Researcher: The target is a tetratricopeptide repeat protein from Lysinibacillus, possibly just one domain of it, and the binder is a nanobody, numbered sequentially along its chain.

Target sequence: MKNKAIDTMISGLKEPLTDLEKSSAFIYIGQLYVDLKEYNKASEYFHKGLKIVEHQEFYFSPNFSKIIKIFIKNEELEKATYWLENFKRRIPFDKKFSKTR

Starting nanobody: QVQLQESGGGTVQPGGSLKLSCSAAPEIVKRYYAMGWFRQAPGQEREFVAGISLSDGSTYYADSVKGRFTISRDNAMNAVYLQMNSVKAEDTAVYYCAAGADIFLIRRRSLLDYWGQGTQVTVSS

Here is the predicted structure of the unmutated complex.
């Protein structure tokens, strides 16, 4: 079931998508890999998704704290720090980013 | 197992109003932060109508329904609604509820895994 959802997402990524749509799809794939306990793949997809939009405005997602926890679980502390600082810079745009830890 | 359940379809006269409902199983709202509506007329592809974020209530509409349709949510009931006003013959379709990871993905039919069974809306004079 989760592998089928991943295949669906990867196939959909072949379509022309906006950066925000692409980012959301990668982050969702990352979450599916968390469910499969494939934490290295989850981390890879989370980072790829966030990199696509790292210099663009986007609204807070409840998933961002979960993403940080996965980077920490994977002992990727530089990645965790990088994205936490990126999210902090977005607080003036969307106050909910203050909830990310 | 029914994950998304639509209701409220039926026949309505041009210029009339109709309200569709979609209830979501608890498992859906734990992971999926957007819900929305698509529609499919005979011989056509399923097209996006409206979407709403379950986290902050922001909405998005297809241009063809802007100003006429309103999407809303009831988080306590795990439900979303589509208020259809000033309906036209072109609105005749099967309307499907869908769930997506966020407001950006809810627009993209090919990136959605969870769909309701559909409810028929027929606009006839």
């Amino acid at each position: 079931m989760k592998n089928k959802a991943i295949d669906t997402m990867i196939s959909g990524l072949k379509e022309p998508l906006t950066d925000l749509e692409k980012s959301s799809a990668f982050i969702y794939i990352g979450q599916l890999y968390v469910d499969l306990k494939e934490y290295n793949k989850a981390s890879e997809y989370f980072h790829k998704g966030l990199k696509i939009v790292e210099h663009q405005e986007f609204y807070f997602s409840p998933n961002f704290s979960k993403i940080i926890k996965i980077f920490i679980k994977n002992e990727e502390l530089e990645k965790a720090t990088y994205w936490l600082e990126n999210f902090k810079r977005r607080i003036p745009f969307d106050k909910k980013f203050s909830k990310t830890r | 197992q029914v994950q998304l359940q639509e209701s409220g379809g039926g026949t309505v006269q041009p210029g009339g109003s109709l309200k569709l409902s979609c209830s979501a199983a608890p498992e859906i709202v734990k992971r999926y932060y957007a819900m929305g509506w698509f529609r499919q007329a005979p011989g056509q592809e399923r097209e996006f109508v409206a979407g709403i974020s379950l986290s902050d209530g922001s909405t998005y509409y297809a241009d063809s329904v802007k100003g006429r349709f309103t999407i809303s949510r009831d988080n306590a009931m795990n439900a979303v609604y589509l208020q259809m006003n000033s309906v036209k013959a072109e609105d005749t379709a099967v309307y499907y509820c869908a769930a997506g990871a966020d407001i950006f993905l809810i627009r993209r039919r090919s990136l959605l895994d969870y769909w309701g069974q559909g409810t028929q809306v027929t606009v006839s004079s």

What is the site like?

Modeller: It is mostly helical, with adjoining loops, and mixes hydrophobic, polar and charged side chains. All structures and binding effects here are a model's predictions, untested by any assay. Each trial is compared with the parent, the best design so far. The starting nanobody has no reliable placement on the target.

Researcher: Trial 1 is p.Leu54Trp, in CDR2. What does a bigger side chain do there?

Modeller: Leu54 has no known partner. The variant comes out about level in the prediction and still has no reliable placement, so the parent stays.

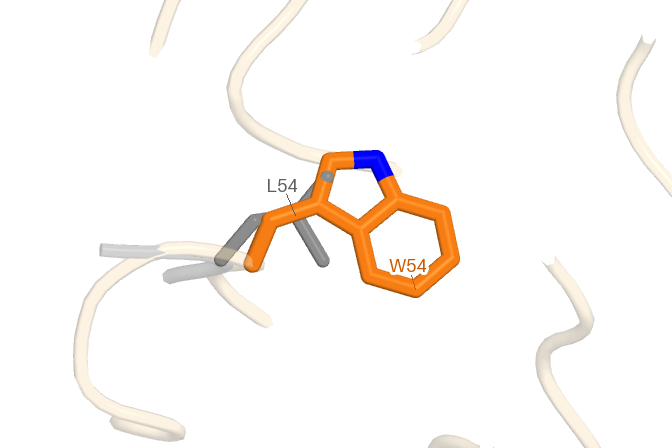
The p.Leu54Trp site, with no target residue near enough to draw; close-ups show old side chains gray, new ones orange and target residues blue. Each close-up shows one of several predicted models, with close polar atoms joined by dashes; the text goes by what most predictions agree on, which may be fewer bonds.

Researcher: What about trial 2, p.Ser55Gln + p.Arg108Leu, in CDR2 and CDR3?

Modeller: Neither old residue has defined contacts. The pair underperforms in silico and is dropped. A positive charge is gone, but without a trustworthy complex the cause is unclear.

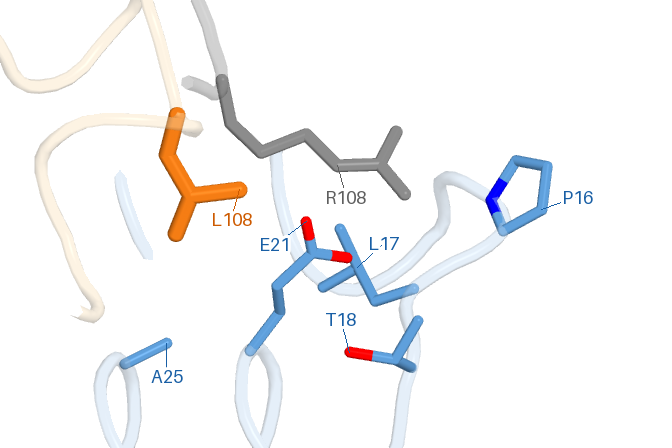
The p.Arg108Leu site, with target Pro16, Leu17 and Glu21.

Researcher: Trial 3 stays within CDR3: p.Arg108Asn + p.Ser110Leu.

Modeller: Again there are no established contacts to start from. This variant comes out behind in the prediction. Its position is also uncertain, so neither replacement can be singled out.

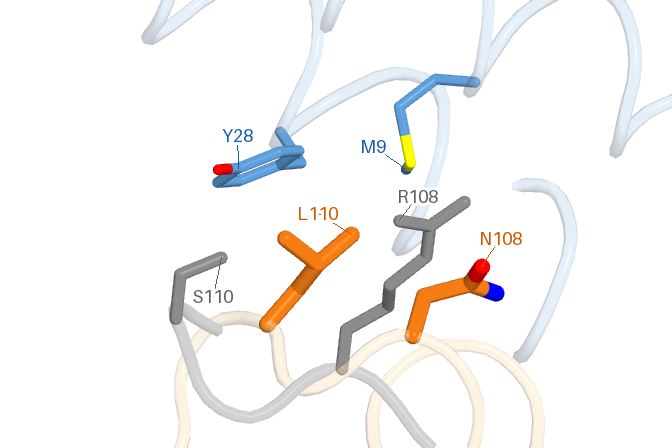
The p.Arg108Asn + p.Ser110Leu sites, with the old binder laid onto the new pose, beside target Met9 and Tyr28.

Researcher: And trial 4, p.Ser55Met + p.Leu105Tyr, which enlarges side chains in CDR2 and CDR3?

Modeller: The partners of both are unknown. The change is predicted to impair binding, with no dependable interface to explain why. The starting design remains the parent.

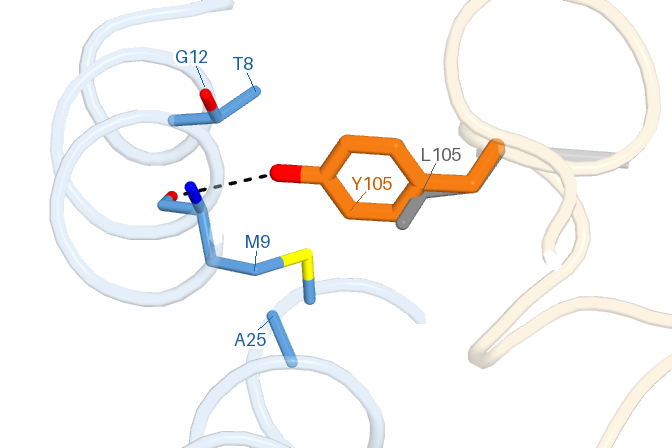
The p.Leu105Tyr site, with the old binder laid onto the new pose, beside target Thr8, Met9 and Ala25.

Researcher: Trial 5 is p.Ala101Trp, in CDR3. How does it fare?

Modeller: Ala101 has no assignable contacts. The replacement is predicted to boost binding greatly and becomes the parent. The nanobody now has a defined position, with Trp101 against the target's Ile27, Tyr28, Gln31 and Asn63. The broad indole probably anchors the loop by covering surface that a methyl group cannot reach.

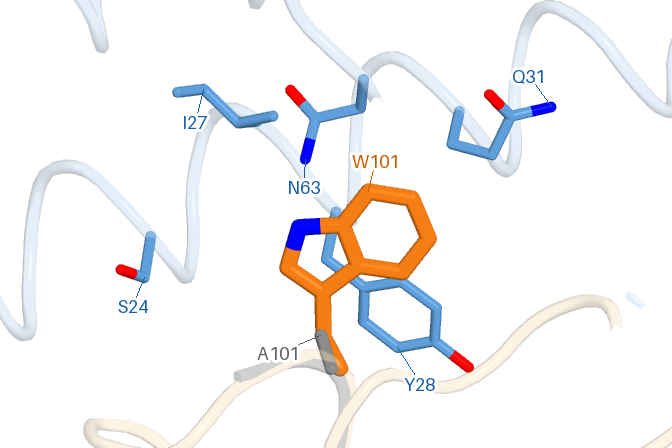
The p.Ala101Trp site, with target Ile27, Tyr28, Gln31 and Asn63.

Researcher: What happens in trial 6, p.Phe104Gly + p.Leu111Ile, both in CDR3?

Modeller: Phe104 rests against the target's Leu20 and Glu21, and Leu111 against its Met9, Gly12 and Leu17. The pair comes out far behind in the prediction, and the placement becomes unreliable. Glycine removes a ring and loosens the backbone, while isoleucine branches differently; either could be responsible.

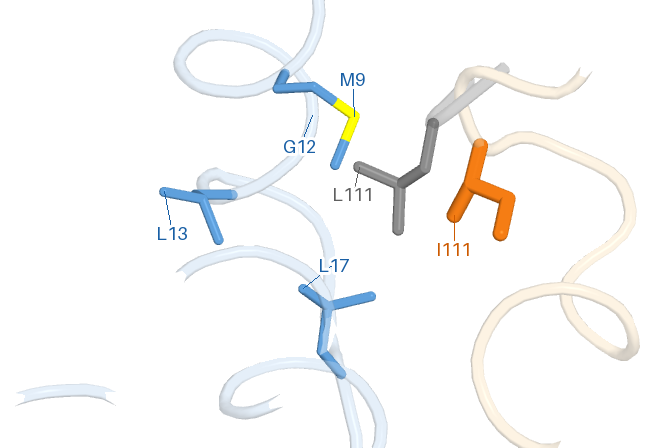
The p.Leu111Ile site, with target Met9, Gly12, Leu13 and Leu17.

Researcher: Trial 7 changes one of those positions alone, with p.Leu111Ser.

Modeller: That replaces the leucine lying on the target's Met9, Gly12 and Leu17, and is predicted to diminish binding. Serine reaches only Met9, and the binder's Asp113 loses its hydrogen bond to target Tyr28. This largely nonpolar patch seems to need a larger side chain.

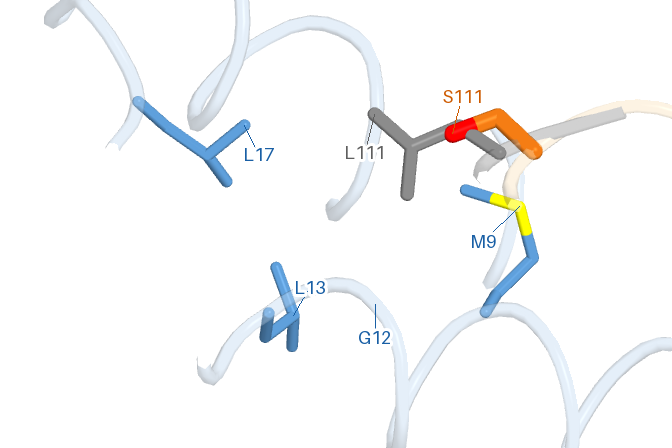
The p.Leu111Ser site, with target Met9, Gly12, Leu13 and Leu17.

Researcher: How about trial 8, p.Arg108Glu + p.Ser110Gly?

Modeller: In the parent, Arg108 forms a salt bridge with target Glu21, lies along Leu17 and hydrogen-bonds to the Pro16 backbone. Ser110 hydrogen-bonds to target Glu15. The pair is predicted to destabilize the complex severely, leaving no credible pose. Repulsion between the new glutamate and this acidic region is plausible, though losing the serine hydroxyl may also matter.

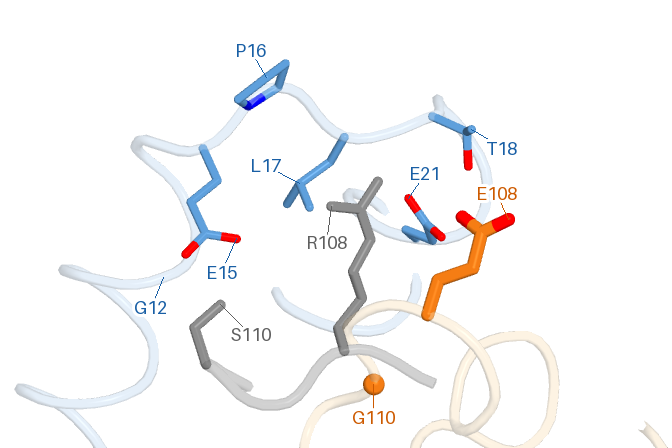
The p.Arg108Glu + p.Ser110Gly sites, laid onto the parent's pose, with target Glu15, Pro16, Leu17 and Glu21.

Researcher: Trial 9 puts another aromatic into CDR3, with p.Asp102Tyr.

Modeller: Asp102 hydrogen-bonds to target Ser24. The variant underperforms by a wide margin in silico and cannot be placed with confidence. The cause could be the missing carboxylate or crowding by the ring.

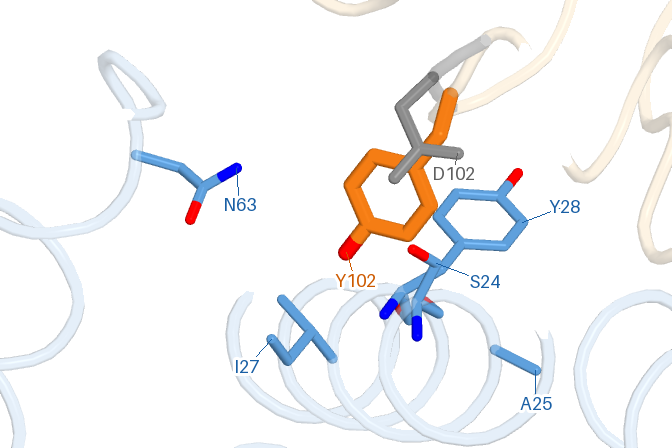
The p.Asp102Tyr site, laid onto the parent's pose, with target Ser24, Ile27 and Tyr28.

Researcher: What does trial 10, p.Trp101His + p.Asp113Gly, do?

Modeller: Trp101 covers the target's Ile27, Tyr28, Gln31 and Asn63, while Asp113, late in CDR3, touches and hydrogen-bonds to that same tyrosine. The pair is predicted to impair binding sharply, and the defined pose disappears. Both replacements shrink side chains around target Tyr28, so they may share the blame.

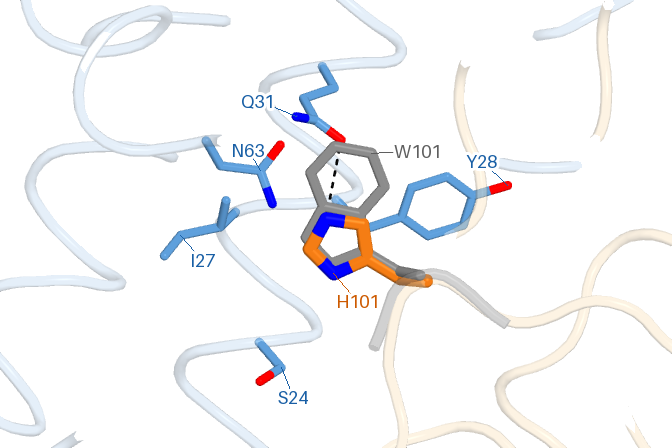
The p.Trp101His site, with target Ile27, Tyr28, Gln31 and Asn63.

Researcher: Trial 11 is p.Asp102Ala. What does a small residue do there?

Modeller: It replaces the hydrogen-bond partner of target Ser24, and comes out far behind in the prediction, without a dependable pose. Alanine is unlikely to crowd anything, so the loss of aspartate itself probably matters here and in the tyrosine variant.

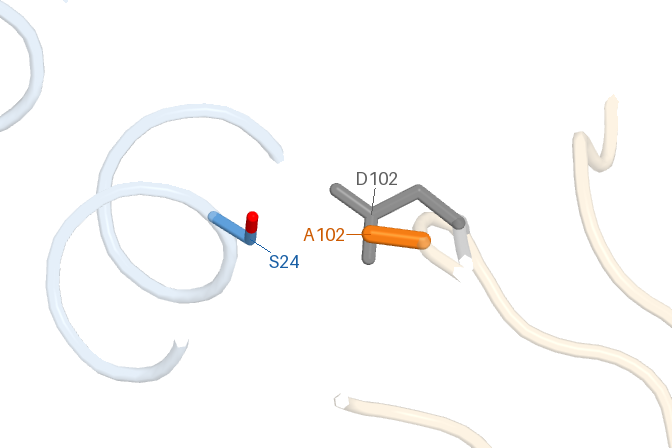
The p.Asp102Ala site, laid onto the parent's pose, with target Ser24.

Researcher: And trial 12, p.Tyr32Leu + p.Asp102Lys?

Modeller: Tyr32, in CDR1, leans on and hydrogen-bonds to target Tyr28; Asp102 bonds to target Ser24. Together the replacements are predicted to diminish binding greatly, and the placement is uncertain. Losing the aspartate could suffice, so this says little about Tyr32.

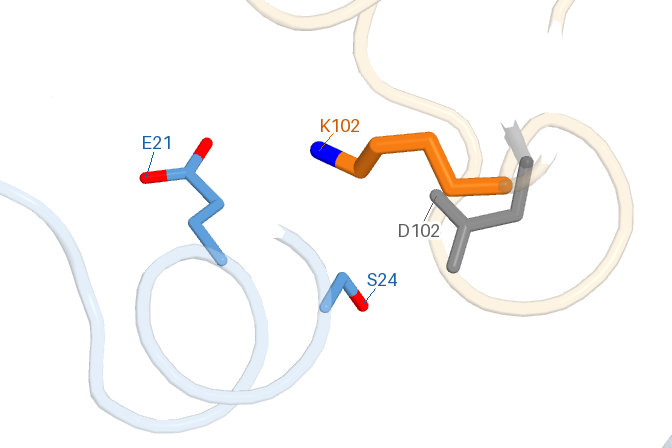
The p.Asp102Lys site, with target Glu21 and Ser24.

Researcher: Trial 13 is p.Phe104Arg. How does a positive charge fare there?

Modeller: Phe104 sits on the target's Leu20 and Glu21. Arginine is predicted to destabilize the complex substantially, and no trustworthy pose remains. Despite the nearby acid, this spot seems to suit a nonpolar ring better than a flexible, charged chain.

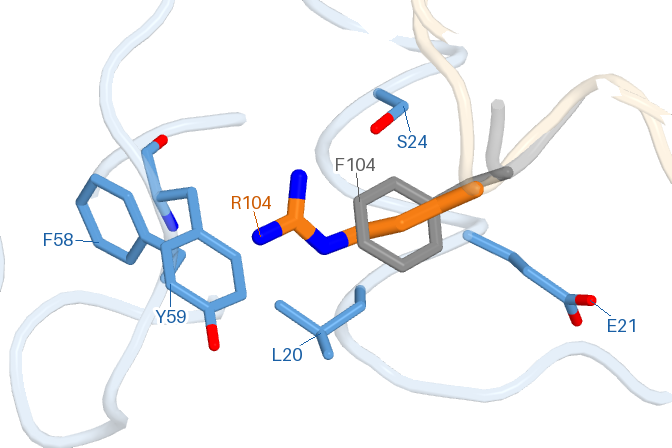
The p.Phe104Arg site, with target Leu20, Glu21, Phe58 and Tyr59.

Researcher: What about trial 14, p.Trp101Ser + p.Asp113Glu?

Modeller: Both old residues meet target Tyr28, and the tryptophan also spans Ile27, Gln31 and Asn63. The variant underperforms heavily in silico. Glu113 keeps the hydrogen bond to target Tyr28 and reaches Ala5, but Ser101 retains only Tyr28. Lost indole coverage is the likelier cause, given trial 5.

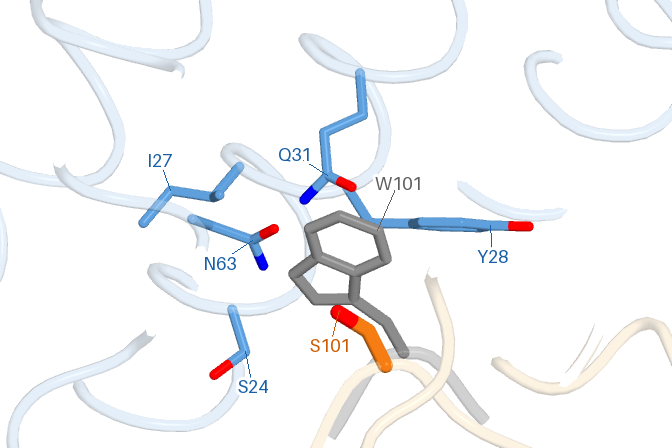
The p.Trp101Ser site, with target Ile27, Tyr28, Gln31 and Asn63.

Researcher: Trial 15 combines p.Tyr33His + p.Leu105Gln.

Modeller: Tyr33, in CDR1, contacts target Pro62, and Leu105 nestles against the target's Ser24, Ala25 and Tyr28. The combination comes out far behind in the prediction, with no reliable docking. Both positions become more polar, which may weaken hydrophobic packing at either.

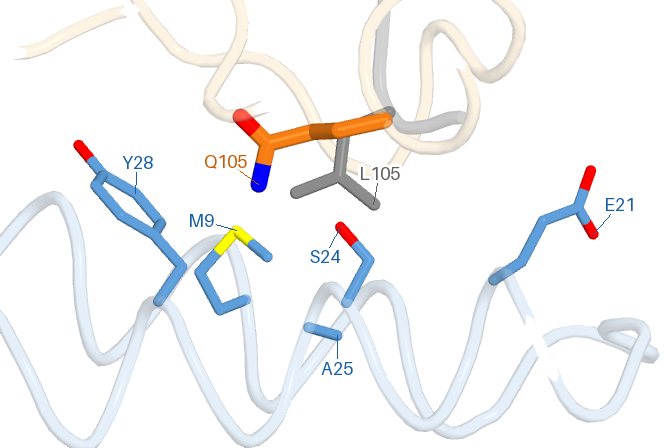
The p.Leu105Gln site, with target Ser24, Ala25 and Tyr28.

Researcher: How does trial 16, p.Tyr33Leu + p.Ser55Asn, turn out?

Modeller: Tyr33 lies against target Pro62, while Ser55 has no lasting contact. The pair is predicted to improve binding and becomes the parent. Leu33 keeps the proline contact, and Asn55 just grazes the same residue. Leucine may fit the nonpolar ring well, but the contacts change too little to explain the gain or divide the credit.

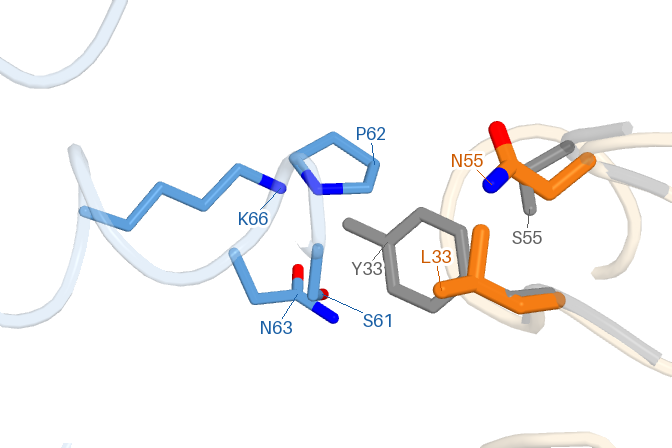
The p.Tyr33Leu + p.Ser55Asn sites, with target Ser61, Pro62 and Asn63.

Researcher: Trial 17 is p.Arg107His + p.Leu111Tyr, both in CDR3.

Modeller: Arg107 has no regular partner, and Leu111 covers the target's Met9, Gly12 and Leu17. This pair outperforms the parent in silico and replaces it. His107 touches and hydrogen-bonds to target Glu21. Tyr111 lies on the target's Met9, Gly12 and Ala25 and hydrogen-bonds to the backbone at Met9 and Leu13.

The new bonds probably outweigh the packing lost between binder Arg108 and target Glu21, and between binder Asp113 and target Ala5 and Tyr28. Either replacement could account for the gain.

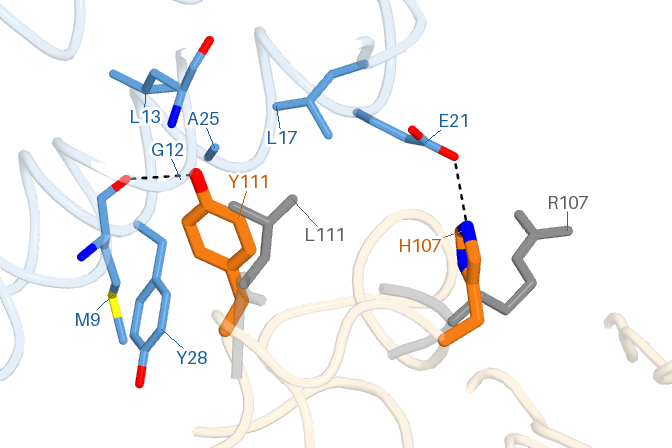
The p.Arg107His + p.Leu111Tyr sites, with target Met9, Gly12, Leu13, Glu21 and Ala25.

Researcher: Trial 18 exchanges aromatics, with p.Trp101Tyr + p.Phe104Trp. What follows?

Modeller: Trp101 spans the target's Ile27, Tyr28, Gln31 and Asn63, and Phe104 meets its Leu20 and Glu21. The exchange is predicted to impair binding, so the parent stays. Both rings keep those partners, and Tyr101 adds target Ser24 and a hydrogen bond to Asn63. However, binder Leu105 loses touch with target Tyr28. The loop may fit less snugly, though the contacts do not clearly explain the result.

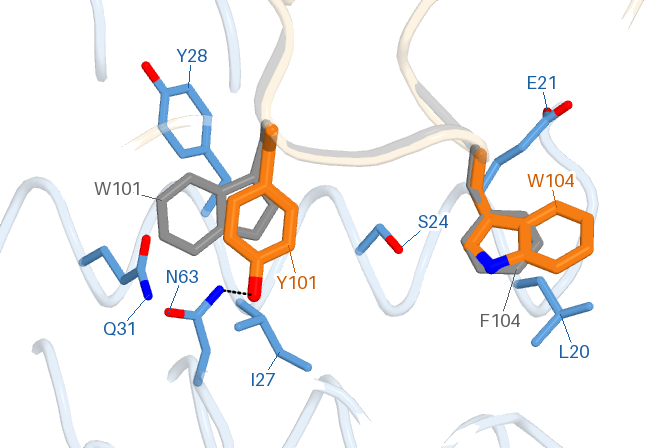
The p.Trp101Tyr + p.Phe104Trp sites, with target Leu20, Glu21, Tyr28 and Asn63.

Researcher: And trial 19, p.Met35Leu + p.Ser110Lys?

Modeller: Met35, in CDR1, makes no persistent target contact, and Ser110 now only brushes the target's Thr8 and Met9. The pair is predicted to stabilize the complex and is kept. Lys110 lies along the target's Thr8 and Glu15, hydrogen-bonds to Ser11 and forms a salt bridge with Glu15. Its reach and charge are the likely reason, although Leu35, still without a target partner, could help indirectly.

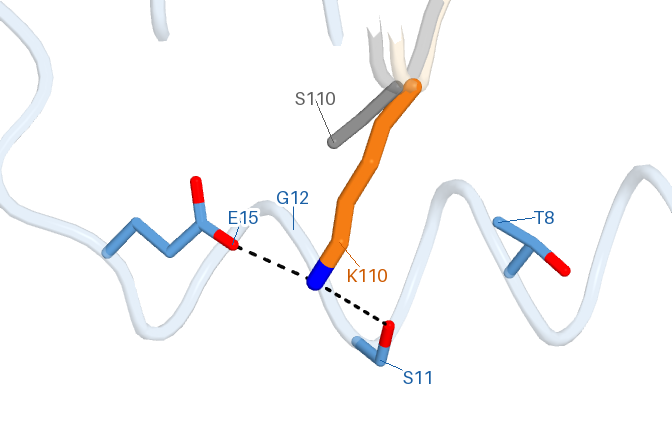
The p.Ser110Lys site, with target Thr8, Ser11, Gly12 and Glu15.

Researcher: Which design is best overall?

Modeller: That last one, carrying p.Tyr33Leu + p.Met35Leu + p.Ser55Asn + p.Ala101Trp + p.Arg107His + p.Ser110Lys + p.Leu111Tyr. It comes out far ahead of the start in the prediction, with a confidently modelled interface.

Final nanobody: QVQLQESGGGTVQPGGSLKLSCSAAPEIVKRYLALGWFRQAPGQEREFVAGISLNDGSTYYADSVKGRFTISRDNAMNAVYLQMNSVKAEDTAVYYCAAGWDIFLIHRRKYLDYWGQGTQVTVSS

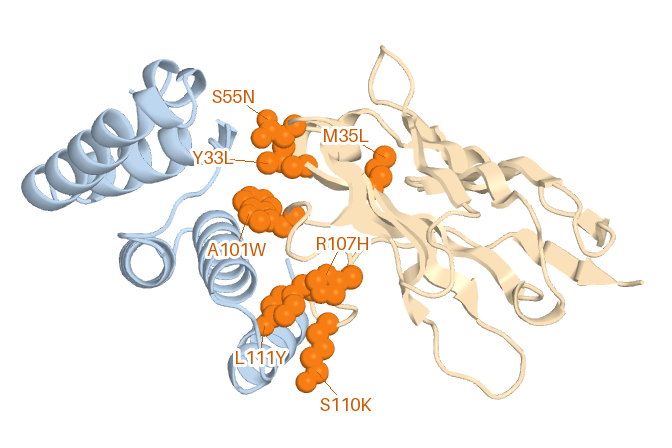
The final complex, with the target pale blue, the binder pale orange and side chains that differ from the start as orange spheres.

Researcher: So what does this target want from a binder?

Modeller: The predictions favor an interface carried by CDR3. The best-supported features are tryptophan at 101, over the target's Ile27, Tyr28, Gln31 and Asn63; aspartate at 102, bonding to target Ser24; phenylalanine at 104, on target Leu20 and Glu21; and a large side chain at 111. Tyrosine there offers both packing and hydrogen bonds to the target backbone.

Evidence from paired replacements favors leucine at 105, against target Ser24 and Ala25, and partners for the target's acids: His107 and Arg108 for Glu21, and Lys110 for Glu15. Around that core, binder Arg31 forms a salt bridge with target Asp35, Tyr32 bonds to target Tyr28, Leu33 rests on target Pro62, and Asn55 now bonds to the target's Phe60 backbone.

The predictions argue against shrinking the binder's side chains at 101 or 111, giving up Asp102, putting a charge at 104 or, less certainly, placing an acid at 108.